# Side-chain swaps in a nanobody against a Nostoc Nif11 domain-containing protein

Target sequence, from an unclassified Nostoc: MLSSFFTLAEEREKIFRNELIQYGVSSKKAVIAAKIIASGQSDELLSQEEIRIVKDARQKWSVRNKRYKP

Starting nanobody (VHH): QLQLQESGPGLVKPSETLSLTCTVSGGSIDHLIYYWSWIRQPPGKGLEWIGHIFLEVPTNYNPSLKNRVTISVDTSKNQFSLKLSSVTAADTAVYYCARGDFATGETTSRGQGTLVTVSS

The two are predicted to dock like this:
């Protein structure tokens, strides 16, 4: 149960990273973006470069995700 | 607690523009990982995605509605809006605003919905 909880979180980050790569985010930037987002870190703690990486990933994700998911 | 509330006219005449506003409270609309969506459900039919917006990213729309729809944001009022032009009876639906999480692609909050009827 506890072990499964950590595995699920790591698996979600990996799935998200791979999705970003499929949408055209560079492998290096996809790893960075997925880690930042999984950490839940406040925007004000991010560097300008980190914010830029996340925004680029959002744009590429948004183009491919034309759907409602409840 | 985050809340989303749809507002706007419940009755719109054919050929006119449907205009709705979603007011967000208990959280900021200006957020790095959340995106803001409009969805509708025509009577007796399934949910239809209209579009979504991240701040400072080009808006994405359902291709079937793209030529008639605009989603916009007013950060000073913590609101986002829908305009759907040239409406017909087919646009009668319950309209919902929603917040999604970019990391999961899942909806994290949804308004209670507002019925908009297109009728003479």
């Amino acid at each position: 149960m506890l072990s499964s909880f950590f595995t699920l979180a790591e698996e979600r980050e990996k799935i998200f990273r791979n999705e970003l790569i499929q949408y055209g985010v560079s492998s290096k930037k996809a790893v960075i973006a997925a880690k930042i987002i999984a950490s839940g870190q406040s925007d004000e703690l991010l560097s300008q470069e980190e914010i830029r990486i996340v925004k680029d990933a959002r744009q590429k994700w948004s183009v491919r995700n034309k759907r409602y998911k409840p | 607690q985050l809340q989303l509330q749809e507002s706007g006219p419940g009755l719109v005449k054919p050929s006119e523009t449907l205009s709705l506003t979603c007011t967000v409270s208990g959280g900021s609309i200006d957020h790095l990982i959340y995106y803001w969506s409009w969805i509708r459900q025509p009577p007796g039919k399934g949910l239809e995605w209209i579009g979504h917006i991240f701040l400072e990213v080009p808006t994405n729309y359902n291709p079937s509605l793209k030529n008639r729809v605009t989603i916009s944001v007013d950060t000073s009022k913590n609101q986002f809006s829908l305009k759907l032009s040239s409406v017909t009876a087919a646009d009668t639906a319950v309209y919902y605003c929603a917040r999604g999480d970019f990391a999961t692609g899942e909806t994290t909050s949804r308004g209670q919905g507002t019925l908009v009827t297109v009728s003479s």

The site on this Nif11 domain-containing protein is largely helical. The binder's CDR1 and CDR3 loops cover hydrophobic target residues including Phe16, Ile37 and Val54, while CDR2 follows the helix from Lys55 to Ser62. The target's C-terminal tail, Lys66 to Pro70, lies against CDR3 and the framework. Numbering is sequential along each chain, not by an antibody scheme.

All structures here, and all verdicts on binding, are computed rather than measured.

## CDR2 and the surroundings of target Arg58

V57D, in CDR2, comes out ahead of the starting design in the prediction. Binder Val57 rests against target Gln59, whereas Asp57 forms a salt bridge with Arg58. Pairing that positive charge seems to outweigh the hydrogen bonds that binder Asn60 loses to target Ser62. This mutant becomes the running best, on which the next swaps are made.

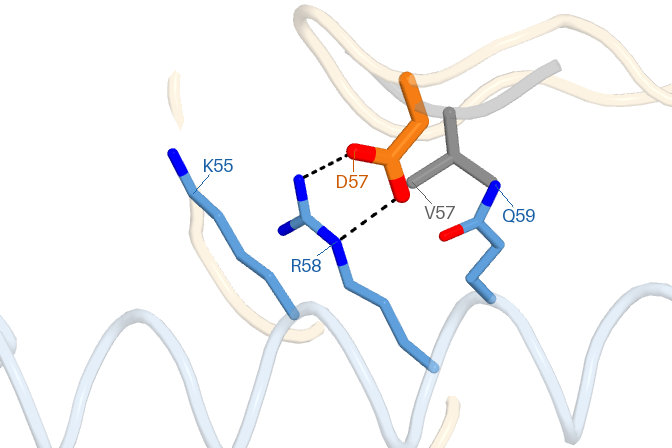
V57D beside target Lys55, Arg58 and Gln59, with the old side chain gray, the new one orange and target residues blue. Dashes in these pictures mark polar contacts in a single prediction; only those that persist from model to model count as bonds in the text.

Y35M in CDR1 and L55Y in CDR2 together give far lower predicted affinity. In the running best, Tyr35 lies against target Trp61, and the backbone of binder Leu55 hydrogen-bonds to target Arg58. The mutant has no reliable modelled pose, so neither swap can be singled out, and both are dropped.

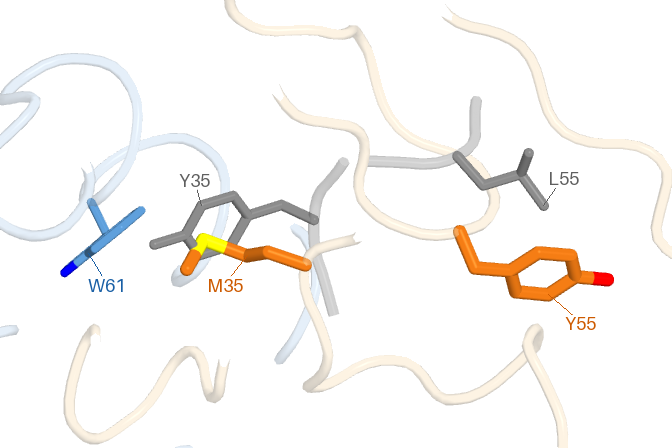
Y35M and L55Y, shown with target Trp61.

F102N, in CDR3, is predicted to destabilize the complex severely. Binder Phe102 nestles among target Phe16, Leu20, Ile37, Ala57, Arg58 and Trp61. A small polar amide probably cannot fill this largely hydrophobic pocket, although the mutant's position is too uncertain to read new contacts.

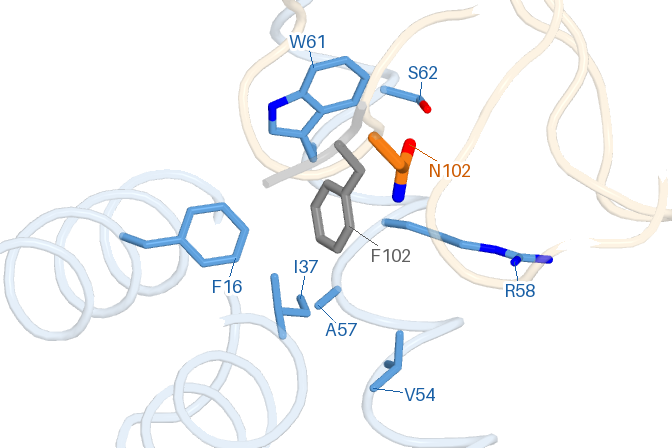
F102N laid onto the earlier design's pose, among target Phe16, Ile37, Ala57, Arg58 and Trp61.

## CDR3 and its neighboring loops

With L55P in CDR2 and E106R in CDR3, predicted affinity is higher. Binder Pro55 keeps the backbone hydrogen bond to target Arg58 and may stiffen its loop. Binder Arg106 touches target Lys69 as glutamate does, despite the like charge, and adds a hydrogen bond to the backbone of Pro70. The credit cannot be divided, and both swaps join the running best.

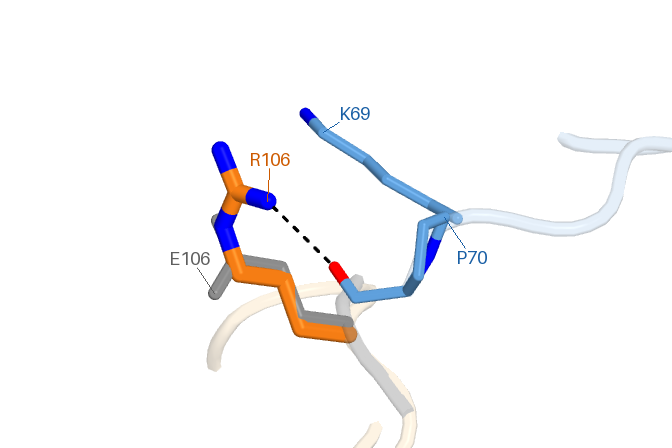
E106R beside target Lys69 and Pro70.

L32E in CDR1, combined with R106Y, falls far behind in the prediction. Binder Leu32 sits against target Asp43, Val54 and Lys55, so glutamate there might be repelled by Asp43. Tyrosine may also forfeit arginine's bond to target Pro70. No trustworthy pose emerges to support either idea.

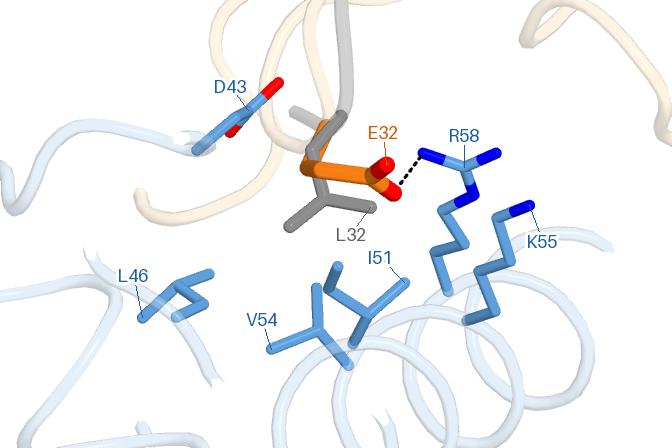
L32E near target Asp43, Val54, Lys55 and Arg58.

G105L, in CDR3, lowers predicted affinity. Binder Gly105 only grazes target Trp61 and Lys69, while leucine reaches Phe16 and Trp61. However, binder Arg106 leaves target Lys69, and binder Arg110 loses its hydrogen bond to target Tyr68. Glycine's small size or flexibility may help the loop settle against the tail.

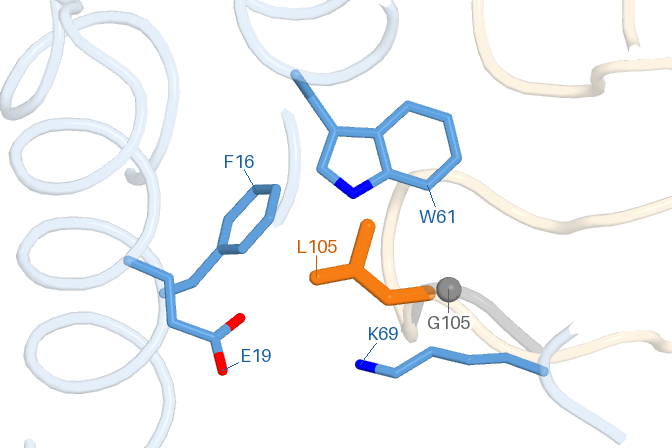
G105L with target Phe16, Glu19, Trp61 and Lys69.

## Hydrophobic side chains along the target helices

The CDR2 swap F54L is predicted to destabilize the complex greatly. Binder Phe54 spans target Arg58 and Trp61, but leucine reaches only Arg58. Binder Phe102 also loses contact with target Phe16 and Ala57, suggesting that the flat ring at position 54 helps seat CDR3 too.

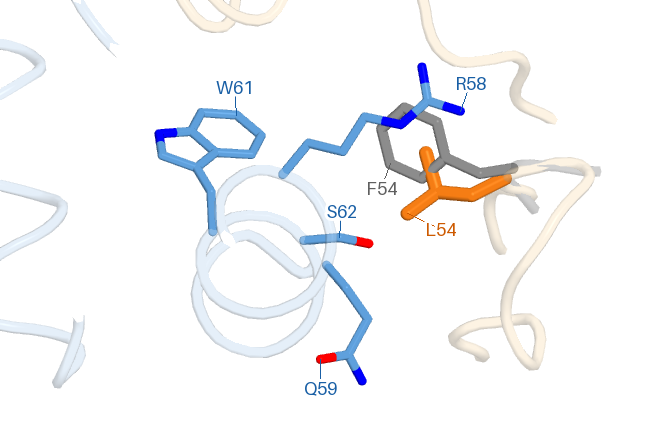
F54L beside target Arg58, Gln59, Trp61 and Ser62.

Predicted affinity is much lower with L32S. Serine hydrogen-bonds to target Asp43 but gives up leucine's packing against Asp43, Val54 and Lys55, and binder Pro55 loses its backbone bond to target Arg58. A polar contact appears to be a poor exchange for nonpolar bulk here.

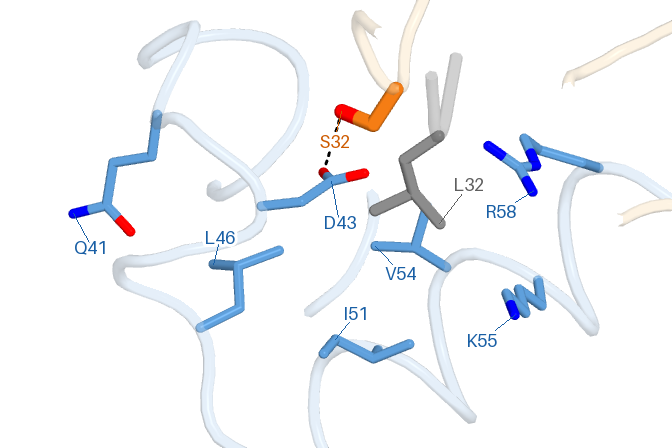
L32S among target Asp43, Val54, Lys55 and Arg58.

F54E and N60Y, both in CDR2, come out far behind in the prediction. They remove the ring lying against target Arg58 and Trp61 and enlarge the residue next to Ser62. Buried charge or crowding could be responsible, but the mutant cannot be placed with confidence.

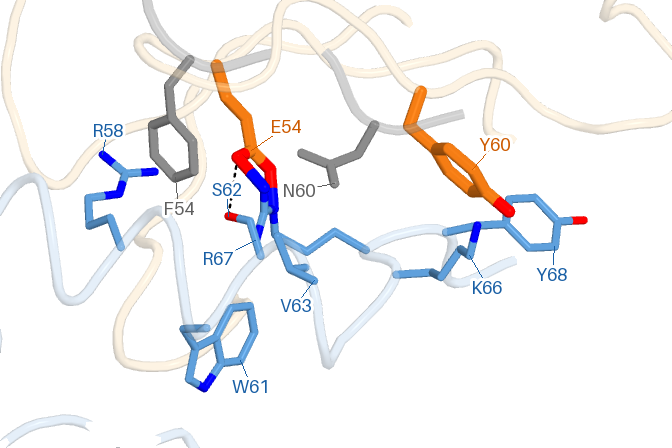
F54E and N60Y with target Arg58, Trp61, Ser62 and Lys66.

L32V gives lower predicted affinity. Valine preserves the backbone hydrogen bonds to target Asp43 and Arg58 and still touches Asp43 and Val54, though not Lys55. The penalty is milder than serine's, consistent with a site that prefers a hydrophobic side chain of leucine's reach.

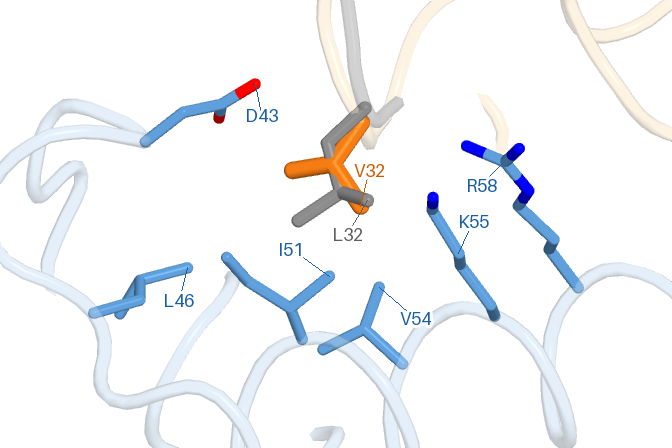
L32V facing target Asp43, Val54, Lys55 and Arg58.

## Around target Ile37 and Phe16

I33R, in CDR1, is predicted to stabilize the complex. Like isoleucine, arginine lies against target Ile37, and it also donates a hydrogen bond to that residue's backbone. This apparently more than offsets the packing lost between binder Leu32 and target Lys55, and between binder Asn60 and target Ser62. Arg33 is carried forward.

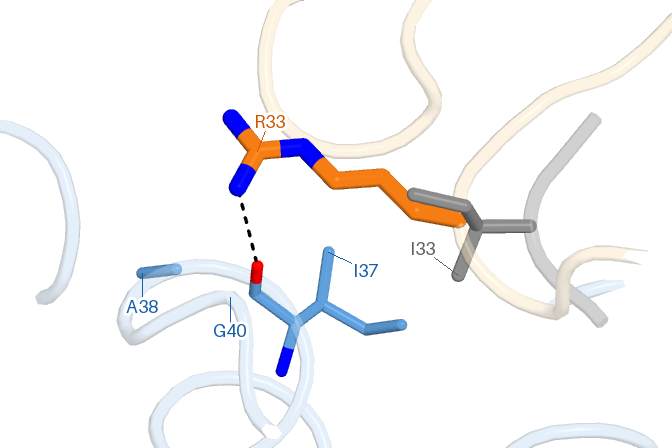
I33R beside target Ile37, Ala38 and Gly40.

A103S, in CDR3, leaves predicted affinity about the same. Either side chain touches target Phe16, and the added hydroxyl finds no new partner. The running best keeps Ala103.

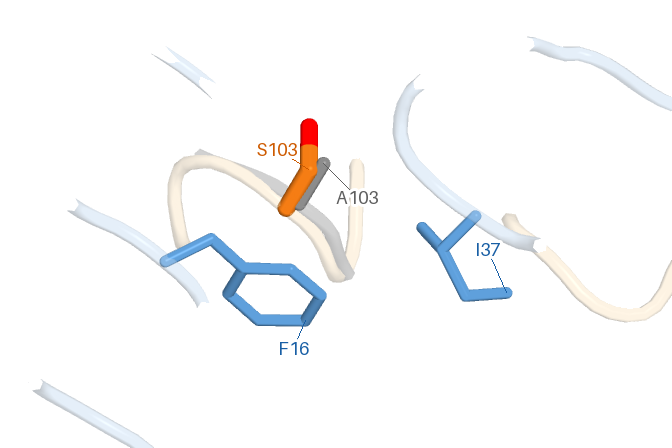
A103S with target Phe16 and Ile37.

## Across the helical face to the tail

D57Y drops far behind the running best in the prediction. Tyrosine merely brushes target Arg58, so aspartate's salt bridge disappears, and binder Arg106 also loses contact with target Lys69. Negative charge seems more useful at position 57 than a large ring.

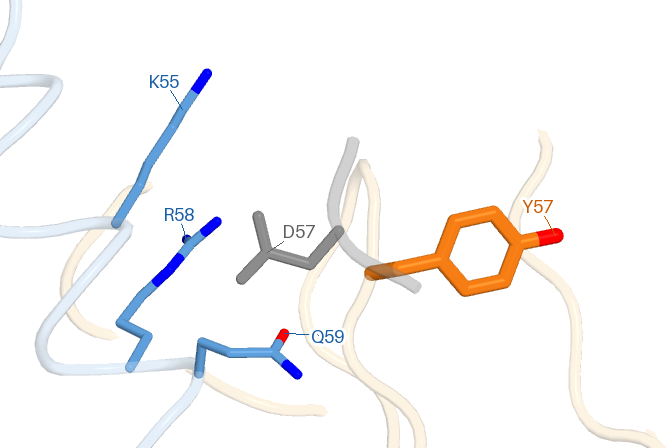
D57Y near target Lys55, Arg58 and Gln59.

For Y35R, predicted affinity is much lower. Tyrosine packs against target Trp61, whereas arginine only skims Trp61, Asn65, Arg67 and Tyr68. Binder Phe54 loses its own contact with Trp61, so the two binder rings may act together around this tryptophan.

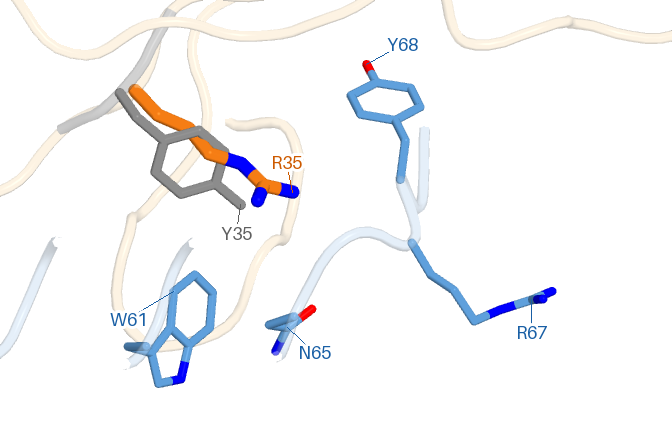
Y35R among target Trp61, Asn65, Arg67 and Tyr68.

The pair D57G and R106E is predicted to destabilize the complex. Neither new residue holds a steady contact, so the salt bridge to target Arg58 and the hydrogen bond to Pro70 both go. Even with its opposite charge, binder Glu106 does not pair with target Lys69. Each swap's share of the loss is unknown.

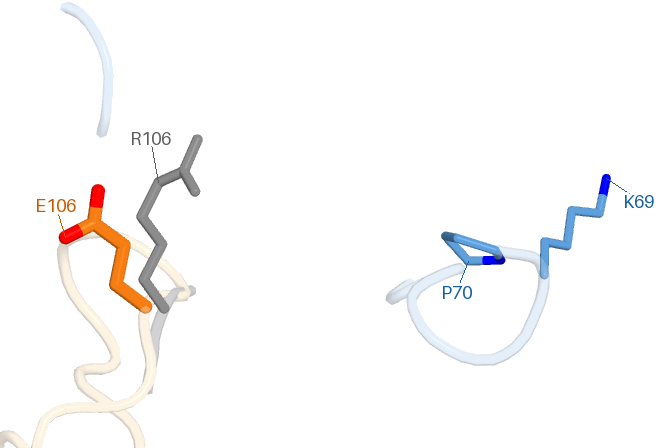
R106E beside target Lys69 and Pro70.

R33Y sharply lowers predicted affinity. Tyrosine keeps contact with target Ile37, adds Gly40 and Val54, and hydrogen-bonds to the backbone of Gln41 in place of Ile37. Elsewhere, binder Asn60 loses its hydrogen bond to target Ser62, and binder Ala103 leaves target Phe16. These mixed changes do not readily explain so large a drop.

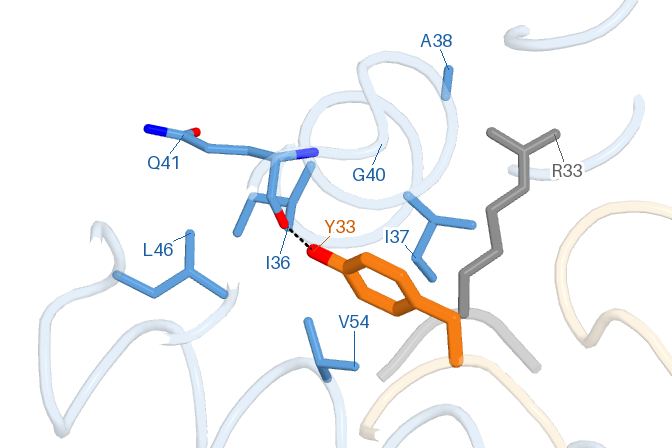
R33Y with target Ile37, Gly40, Gln41 and Val54.

The prediction puts H52V, in CDR2, far behind. Histidine touches and hydrogen-bonds to target Ser62, while valine, shorter and nonpolar, barely reaches Asn65. Binder framework residues Ile39 and Leu47 also lose target Tyr68, suggesting that the disturbance spreads to the tail.

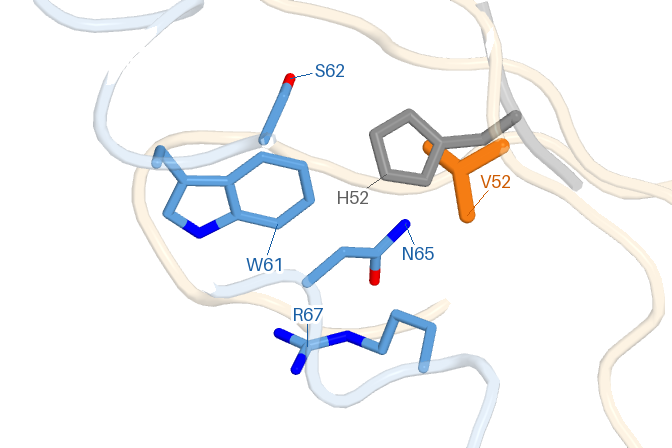
H52V near target Trp61, Ser62, Asn65 and Arg67.

T107Q, in CDR3, comes out behind in the prediction. Glutamine retains the packing against target Tyr68 and Pro70 and the backbone pairing with Lys69, but trades threonine's side-chain bond to the Lys69 backbone for one to Tyr68. Binder Arg110 loses its own bond to Tyr68, perhaps displaced by the longer side chain.

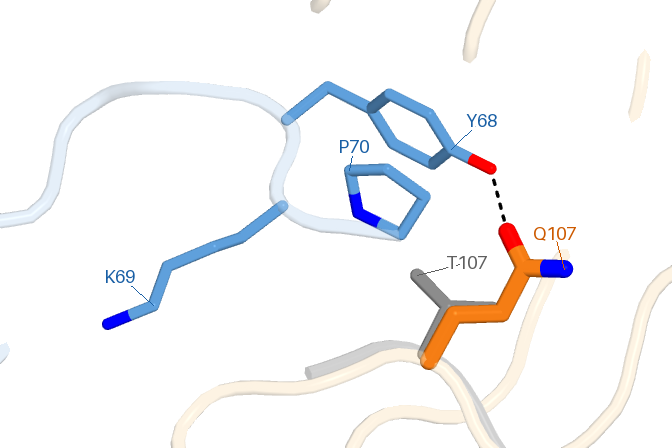
T107Q beside target Tyr68, Lys69 and Pro70.

## The whole interface

The best design overall carries I33R, L55P, V57D and E106R. Its predicted affinity is far higher than the starting design's, and its interface is modelled with confidence.

Final sequence: QLQLQESGPGLVKPSETLSLTCTVSGGSIDHLRYYWSWIRQPPGKGLEWIGHIFPEDPTNYNPSLKNRVTISVDTSKNQFSLKLSSVTAADTAVYYCARGDFATGRTTSRGQGTLVTVSS

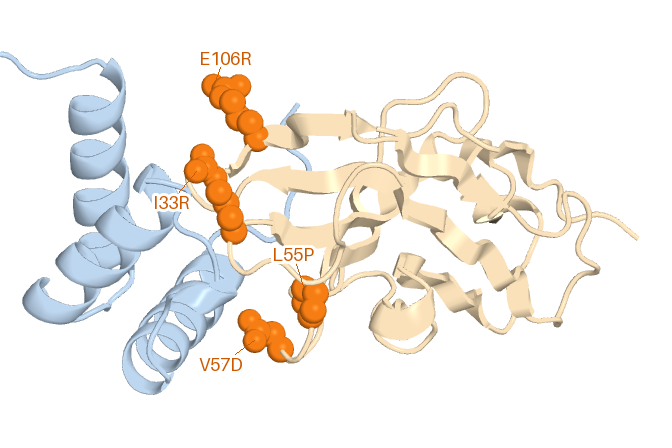
The final complex, with the target pale blue, the binder pale orange and side chains that differ from the start as orange spheres.

The predictions favor a binder with an aromatic core: Phe102 in the pocket lined by target Phe16, Leu20 and Ile37, and binder Tyr35 and Phe54 against target Trp61. At binder position 32, leucine is preferred to valine and strongly preferred to serine.

Around that core, they favor polar side chains with specific target partners: aspartate at 57 for Arg58, arginine at 33 for the Ile37 backbone, histidine at 52 for Ser62, and threonine at 107 for the Lys69 backbone. Binder Pro55 and Arg106 are supported as a pair, and position 103 accepts alanine or serine.

The same predictions argue against replacing the core rings, shortening binder Leu32 or His52, putting tyrosine at 33 or 57, and adding bulk at 105 or 107. Several larger side chains gain local contacts while the binder loses others, so each swap is best judged across the whole interface.